# Tuning an antibody Fv against an AraC family regulator

The target was an AraC family transcriptional regulator from the Terrabacteria group.

Target sequence: MIVYMNEHFRDPNLTIAKIAESSGYSLSHFSKAFKLYMGHSPISHLNRLRLSEARYLLHTTHLPFKEIALQCGFKNISTFTESFKQSIGILPKDYRKKYQTALVN

Starting Fv, numbered sequentially along its heavy and light chains: VH: QVQLVQSGAEVKKPGESLKISCKGSGYTFTEYFIGWVRQKPGKGLEWVGIIYSGFDFIRYSPSFQGLVTFSADKSSSTAYLQWSSLQASDTAIYYCARAVRIDEKNPKAVWGQGTTVTVSS VL: QSVLTQPPSASGTPGQRVTISCSGGSSNIVYSGVNWYQQLPATAPKLLIYNNNKRPSGVSDRFSGSKSGTSASLAISGLQSVDEADYFCAATDAKTARLLFGGGTKLTVL

Predicted starting complex, target first:
Amino acid sequence: MIVYMNEHFRDPNLTIAKIAESSGYSLSHFSKAFKLYMGHSPISHLNRLRLSEARYLLHTTHLPFKEIALQCGFKNISTFTESFKQSIGILPKDYRKKYQTALVN
Amino acid sequence: QVQLVQSGAEVKKPGESLKISCKGSGYTFTEYFIGWVRQKPGKGLEWVGIIYSGFDFIRYSPSFQGLVTFSADKSSSTAYLQWSSLQASDTAIYYCARAVRIDEKNPKAVWGQGTTVTVSS
Amino acid sequence: QSVLTQPPSASGTPGQRVTISCSGGSSNIVYSGVNWYQQLPATAPKLLIYNNNKRPSGVSDRFSGSKSGTSASLAISGLQSVDEADYFCAATDAKTARLLFGGGTKLTVL
């Protein structure tokens, strides 16, 4: 369920199988139904949630990149950095340098 | 010049819905966060939350989660704050403010003029 | 603690230097740029200092900001009667990604 993903995406041990089980579906049926409804896979959606949170933290804090990775549900900084560059197109450090924000001003 | 213009004052009764607006001009709307801030009469500033239309991001303060909804219209460079059911405790001035990017050459913090919302029977 | 604490009031005489403190914690002030806002009576707040110690254009160099550990400070030198206002600090809590405002300090110019 999308609500369950939104509440638990920060858990690095979350699996699509666990989400499907919580929704009463087999993994195969859940993935197919999810993709039909959302237009992308459950794992792609989970990564979008994690990267959206990471962008916000990069904009608004000076947290070390390792801490951002952990808070967003990535198992390690290497996975975070690779996923971020692949999706966003630049490294987290370059993103922060360009977009860091004094929030609510 | 960078400007945020908010919709006019509202007088409402408890239980009524309301949508107020914050129109930005003089900058690229999708490149900046818009923050919402509440100030009750005689009180300090309270963060309501933020919206960033550049990657469709919304974050509510826990005190407002489920009580308000943010939205934005990119084509009109307008952000919205909405209640489905107002309470007397929502009586306050509501400001929108544009975030400042730290690397800007001549940064200007821009606040809207505020929208006064009065909720009374 | 996830709050920013300011003294409720401060005062000084024209020409003096006044400081206003903002106490927070390791999850906010340490990992966030600190902003300061001035609010004159019946007006919208105005950004005075951002990212700890930077001034937007149009803000007098009589205003300065600093940060040390879990605390931030706004200093106003050459105090003037027009500086009489409310002053708020703000920082992001890095653990929760939430913006915090201090409770505000009412500055009186005697």

All structures and binding changes here came from computational prediction, and none was measured in a lab.

## Mutant 1

Consider heavy Arg101 to Val with light Tyr50 to Trp, which was predicted to worsen binding. The CDR-H3 arginine had brushed target residues Lys98 through Thr101, and the framework tyrosine had rested on target Ala102. Neither replacement held a steady contact, and gains at target Thr61 and Gln71 apparently did not compensate. The starting design remained the reference.

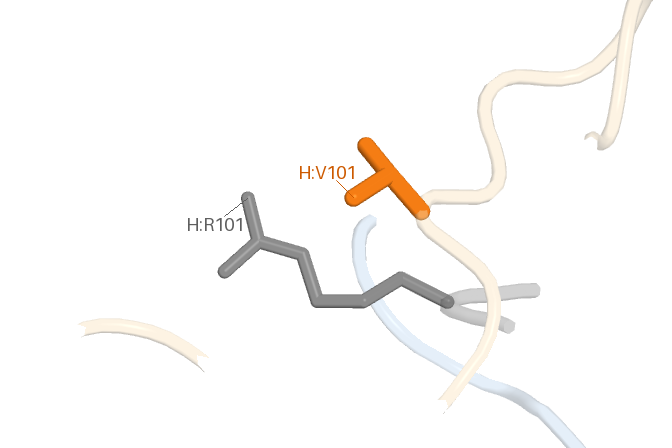
Heavy Arg101 to Val, with the old side chain (gray) overlaid on the new (orange) and no target residue (otherwise blue) near enough to draw. These views use one predicted model apiece and draw its polar contacts as dashes; the text follows the consensus of the predictions, so the two can differ.

## Mutant 2

With light Asn35 to Gly and light Ala94 to Pro, the modelled grip was about as tight as before. Position 35, in CDR-L1, only grazed the target either way. In CDR-L3, proline kept target Leu63 but lost Thr61, while heavy Arg101 picked up target Tyr99, perhaps an even trade. Neither mutation was kept.

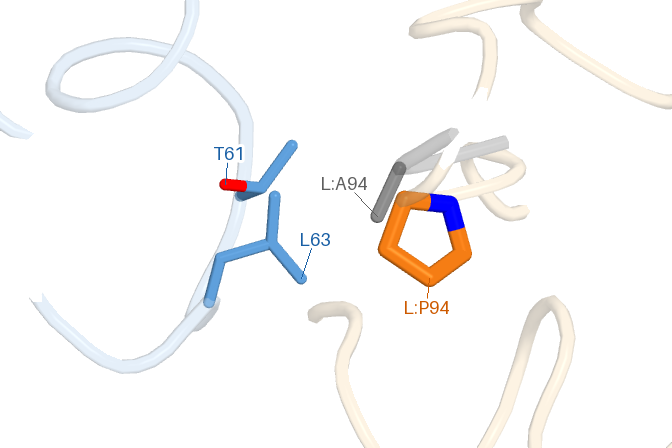
Light Ala94 to Pro, beside target Thr61 and Leu63.

## Mutant 3

Carrying heavy Ile102 to Thr and light Ser32 to Tyr, the predicted complex appeared far less stable than the reference. The CDR-H3 isoleucine had packed against target Gln100 and Thr101, pairing backbones with the former. The CDR-L1 serine had skimmed target Thr60 and His62. No reliable pose emerged, so lost hydrophobic packing and crowding by tyrosine remained guesses.

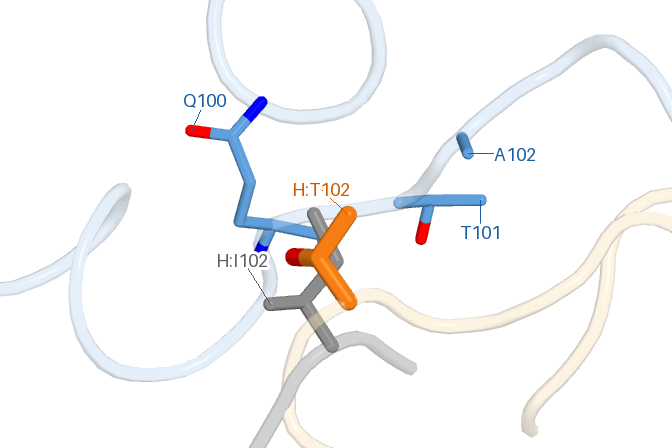
Heavy Ile102 to Thr, beside target Gln100, Thr101 and Ala102.

## Mutant 4

Heavy Tyr52 to His, Phe55 to Gly and Val100 to Phe together weakened predicted binding. The two CDR-H2 rings had covered target His59 and Arg55 respectively, and the CDR-H3 valine had shared a backbone hydrogen bond with target Ala102. Shrinking the aromatic surface may have hurt, but the mutant could not be placed with confidence.

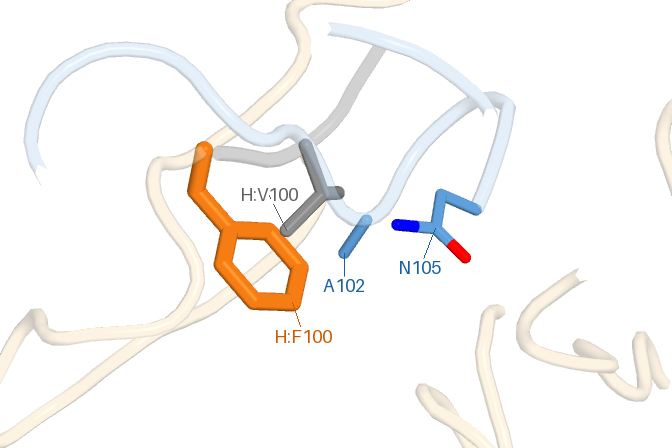
Heavy Val100 to Phe, beside target Ala102 and Asn105.

## Mutant 5

When the binder underwent heavy Phe57 to Trp and light Leu99 to Lys, its complex was expected to form less readily. The CDR-H2 phenylalanine had lain against target Ser52 and Tyr56, and the CDR-L3 leucine near target Leu103 and Val104. The new pose was uncertain, though a bulkier ring or a charge beside hydrophobic residues could each have fitted poorly.

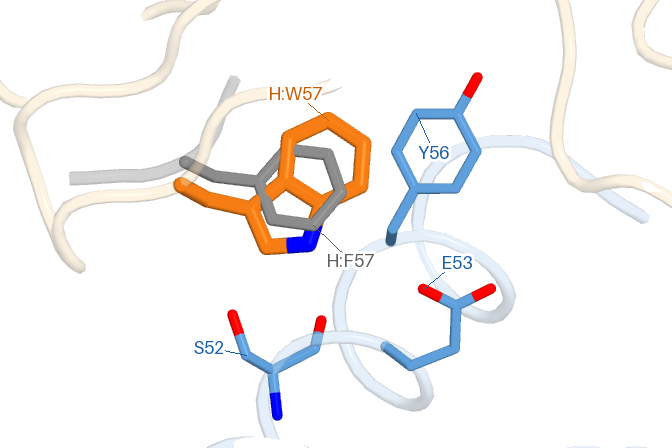
Heavy Phe57 to Trp, beside target Ser52, Glu53 and Tyr56.

## Mutant 6

For the binder carrying heavy Arg101 to Pro and light Ala94 to Pro, computed association was disfavored relative to the reference. There was no trustworthy pose to explain why. The light-chain proline had been tolerated in mutant 2, which cast suspicion on the heavy one: it may have distorted CDR-H3 between two residues that hydrogen-bonded to the target backbone.

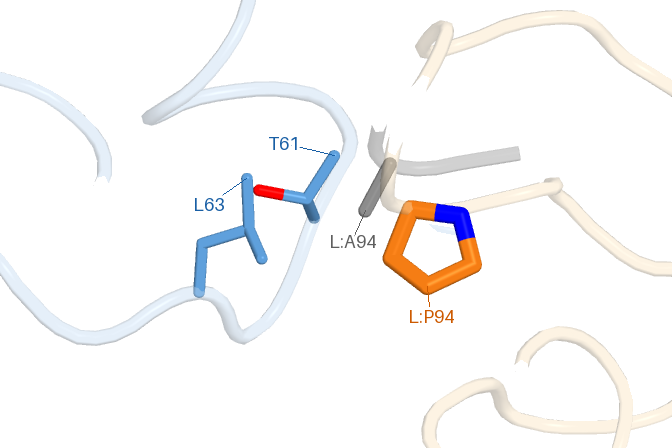
Light Ala94 to Pro, with target Thr61 and Leu63.

## Mutant 7

Consider heavy Asp103 to Arg, heavy Ala109 to Gly and light Ala97 to Gly, which together improved predicted binding. In CDR-H3, the aspartate had hardly reached target Lys97 and Lys98, whereas arginine lay against Lys97 and hydrogen-bonded to its backbone. Reach may have mattered more than charge, although no mutation was tested alone.

Heavy position 109 had no steady contact either way. The CDR-L3 glycine kept a backbone hydrogen bond to target Tyr56 but gave up alanine's packing. This mutant became the reference.

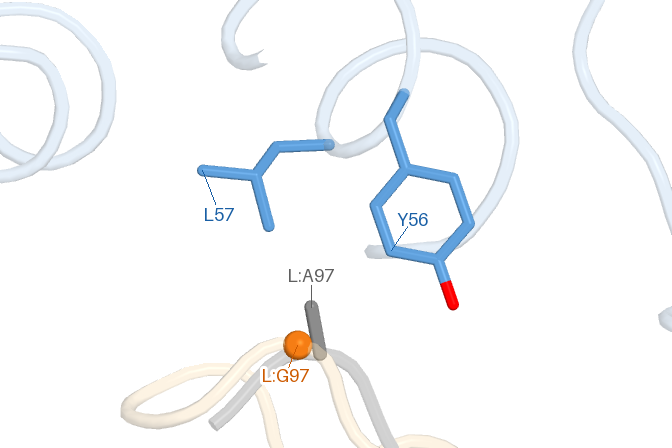
Light Ala97 to Gly, beside target Tyr56 and Leu57.

## Mutant 8

With light Tyr31 to Phe and light Asn35 to Lys, the predicted grip was far looser. In the reference's CDR-L1, the tyrosine had paired backbones with target His62 and covered Leu63 and Pro64, while the asparagine hydrogen-bonded to the backbone of target Leu103. Introducing a long, charged lysine seemed more disruptive than removing a hydroxyl, but no dependable pose was available to check.

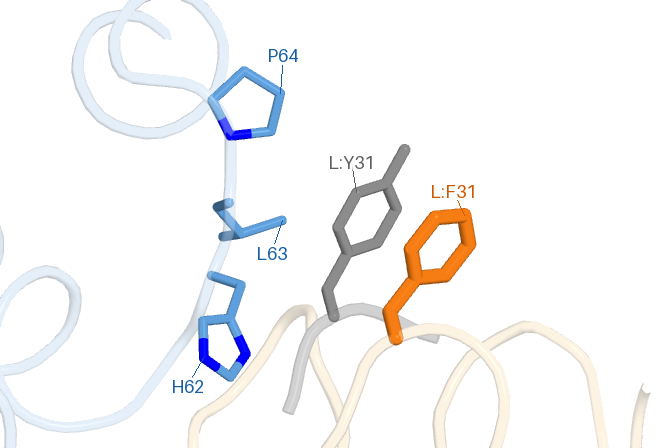
Light Tyr31 to Phe, beside target His62, Leu63 and Pro64.

## Mutant 9

Carrying heavy Arg101 to Phe and light Asn35 to Tyr, the modelled complex appeared less stable than the reference. Phenylalanine preserved the contact with target Tyr99. Tyrosine exchanged the hydrogen bond to the backbone of target Leu103 for one to Thr101, and leaned on Ala102. Its bulk may have shifted the interface: despite gains elsewhere, heavy Phe33 lost target Leu103 and heavy Tyr52 lost target His59.

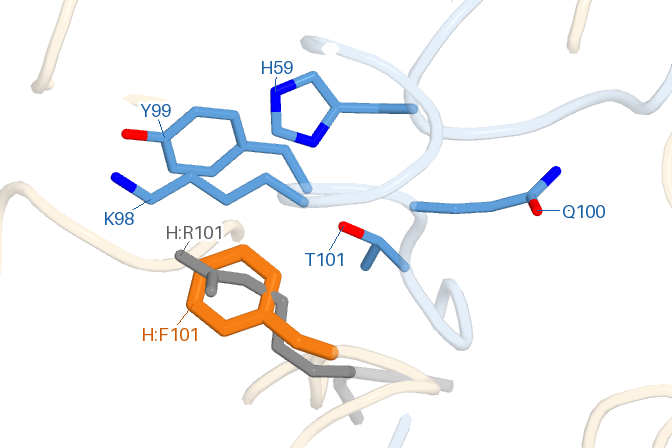
Heavy Arg101 to Phe, with target His59 and Lys98 through Thr101.

## Mutant 10

Heavy Phe55 to Met with light Tyr31 to Leu weakened computed binding. The phenylalanine had spanned target Ser52, Arg55 and His59, but methionine held only Arg55. Leucine retained target His62 and Leu63 while losing Pro64. At both sites, a flat ring seemed to cover the surface better than an aliphatic chain.

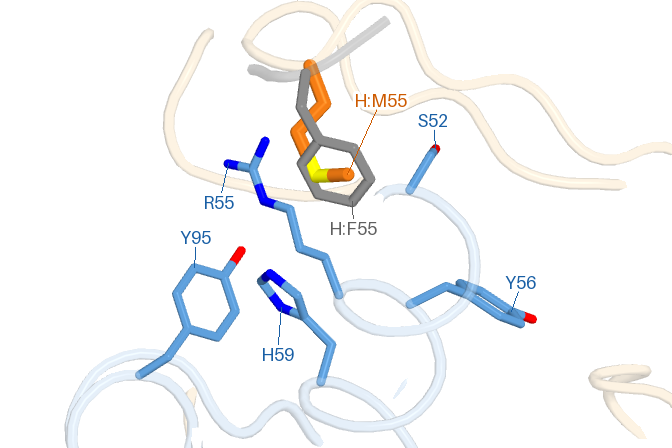
Heavy Phe55 to Met, with target Ser52, Arg55, Tyr56 and His59.

## Mutant 11

After heavy Phe55 to Val and light Asn52 to Pro, the complex was expected to form far less readily. Valine, like methionine, reached only target Arg55. Proline removed a faint contact with target His62 and may have bent CDR-L2. Packing also rearranged elsewhere, with heavy-chain contacts to target Leu103 and Val104 among the losses.

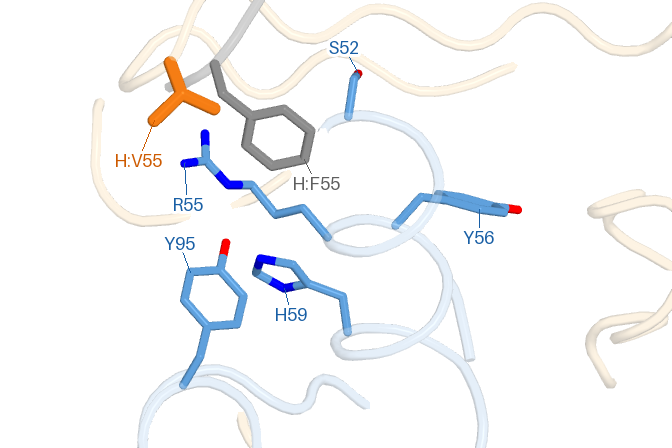
Heavy Phe55 to Val, with target Ser52, Arg55, Tyr56 and His59.

## Mutant 12

For the binder carrying heavy Val100 to Ile and light Thr92 to Ile, predicted association was favored over the reference. Heavy Ile100 kept its backbone bond to target Ala102 and added packing on Ala102 and Asn105. In CDR-L3, Ile92 pressed against target Thr60, Thr61 and Leu103, which threonine had only grazed. Both larger hydrophobic side chains plausibly filled spare room. Heavy Arg98 and Val110 also gained backbone hydrogen bonds with target Asn105, and this mutant became the reference.

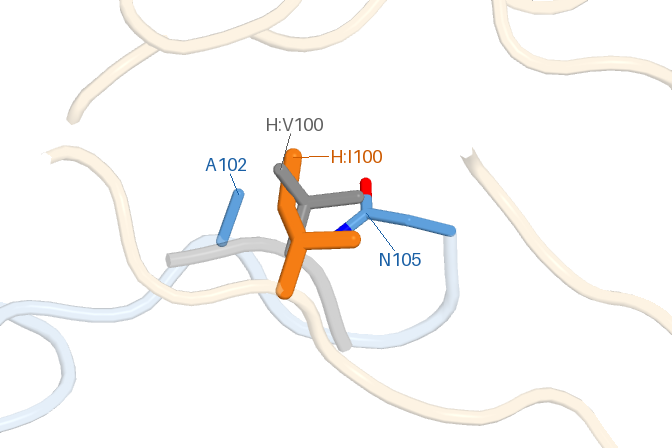
Heavy Val100 to Ile, beside target Ala102 and Asn105.

## Mutant 13

Consider heavy Arg103 to Gly with light Ile92 to Thr, which worsened modelled binding. Glycine let go of target Lys97, and threonine again made only glancing contact with target Thr60, Thr61 and Leu103. The recently gained backbone bonds to target Asn105 vanished too. Either shortened side chain, or both, could have been responsible.

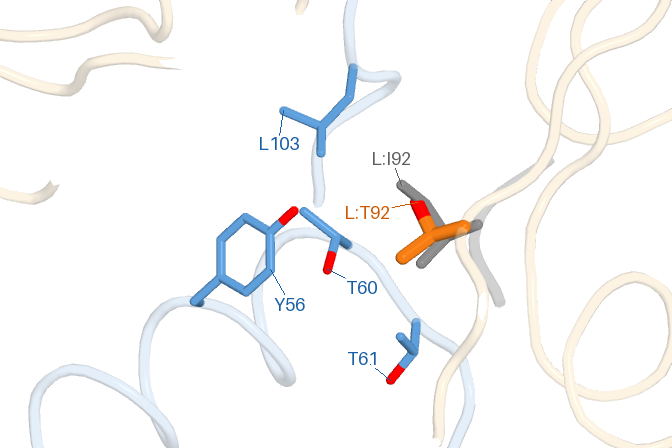
Light Ile92 to Thr, with target Tyr56, Thr60, Thr61 and Leu103.

## Mutant 14

With heavy Phe33 to Tyr and light Arg98 to Thr, the predicted grip was tighter than before. The CDR-H1 ring still touched target Tyr56, His59 and Leu103, but now also reached Thr101 and hydrogen-bonded to His59. Light position 98, in CDR-L3, had no lasting contact before or after, so the added hydroxyl was the likelier, though unproven, cause. Both mutations entered the reference.

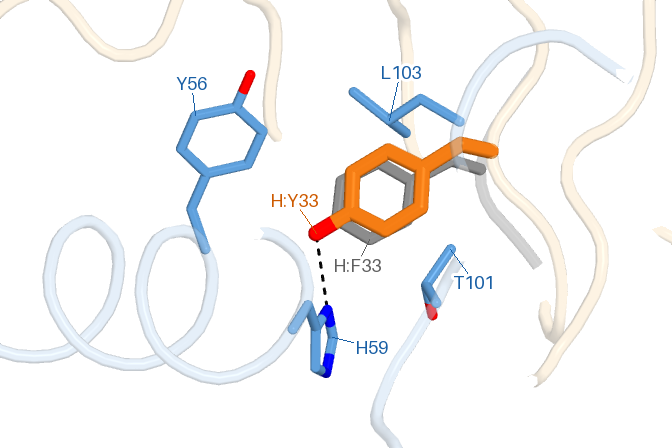
Heavy Phe33 to Tyr, with target Tyr56, His59, Thr101 and Leu103.

## Mutant 15

Carrying heavy Ala99 to Ile, light Ile92 to Asn and light Lys95 to Tyr, the computed complex appeared far less stable than the reference. The CDR-H3 isoleucine touched target Leu103, as alanine had. Asparagine traded packing on target Thr60 and Leu103 for a hydrogen bond to Thr60, while the CDR-L3 tyrosine gained packing on target Leu63 and Gln71. Crowding or lost hydrophobic cover around target Leu103 may have contributed, but the contacts did not explain so large a drop.

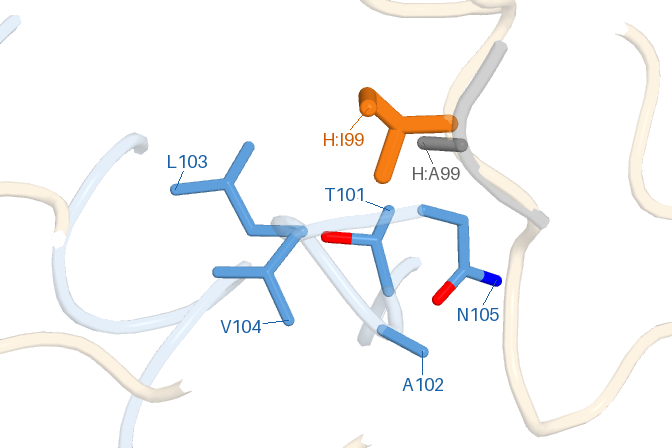
Heavy Ala99 to Ile, with target Thr101 through Asn105.

## Mutant 16

Heavy Tyr33 to Phe with heavy Ile100 to Val weakened predicted binding. Phenylalanine lost the hydrogen bond to target His59 and the contact with Thr101. Valine held target Ala102 but no longer reached Asn105. This supported keeping the tyrosine and isoleucine, without separating their contributions.

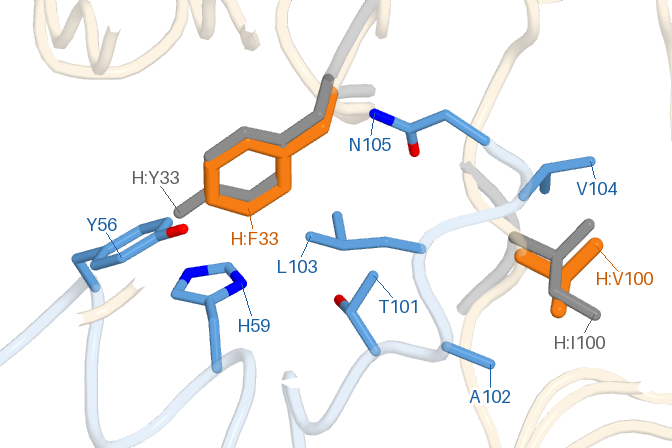
Heavy Tyr33 to Phe and Ile100 to Val, with target Tyr56, His59 and Thr101 through Asn105.

## The final design

Mutant 14 was the best overall, predicted to bind far better than the start and with a confidently modelled interface. It carried heavy Tyr33, Ile100, Arg103 and Gly109, plus light Ile92, Gly97 and Thr98.

Final sequence: VH: QVQLVQSGAEVKKPGESLKISCKGSGYTFTEYYIGWVRQKPGKGLEWVGIIYSGFDFIRYSPSFQGLVTFSADKSSSTAYLQWSSLQASDTAIYYCARAIRIREKNPKGVWGQGTTVTVSS VL: QSVLTQPPSASGTPGQRVTISCSGGSSNIVYSGVNWYQQLPATAPKLLIYNNNKRPSGVSDRFSGSKSGTSASLAISGLQSVDEADYFCAAIDAKTGTLLFGGGTKLTVL

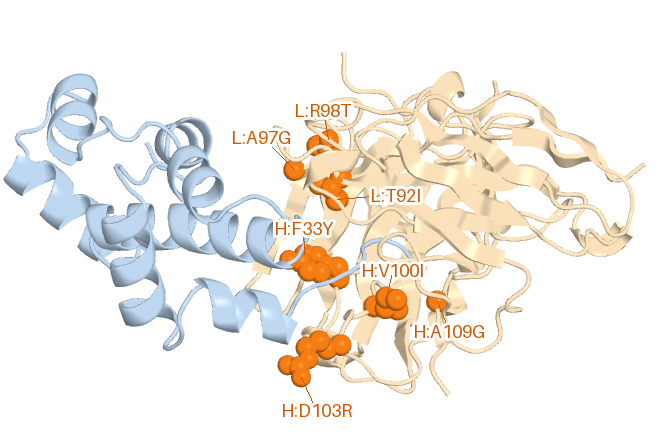
The final complex, with the target pale blue, the binder pale orange and side chains that differ from the start as orange spheres.

## What this target wants from a binder

Against the target helix bearing Ser52, Arg55, Tyr56 and His59, the predictions favored aromatic rings: heavy Tyr33, with its hydrogen-bonding hydroxyl, alongside heavy Tyr52, Phe55 and Phe57. Heavy Arg59, never varied, added a salt bridge to target Glu53. On the adjoining target loop, Thr60 through Pro64, they favored aromatic light Tyr31 and hydrophobic light Ile92.

Along the target's C-terminal tail, they favored backbone pairing with CDR-H3, supported by isoleucines at heavy 100 and 102. Long heavy Arg103 reached target Lys97, while compact, polar light Asn35 hydrogen-bonded to target Leu103 and Asn105.

The predictions argued against removing the ring at heavy 55, replacing heavy Arg101, and placing polar residues at heavy 102 or light 92 and 99. Every mutant combined mutations, so each of these single-position preferences remained an inference.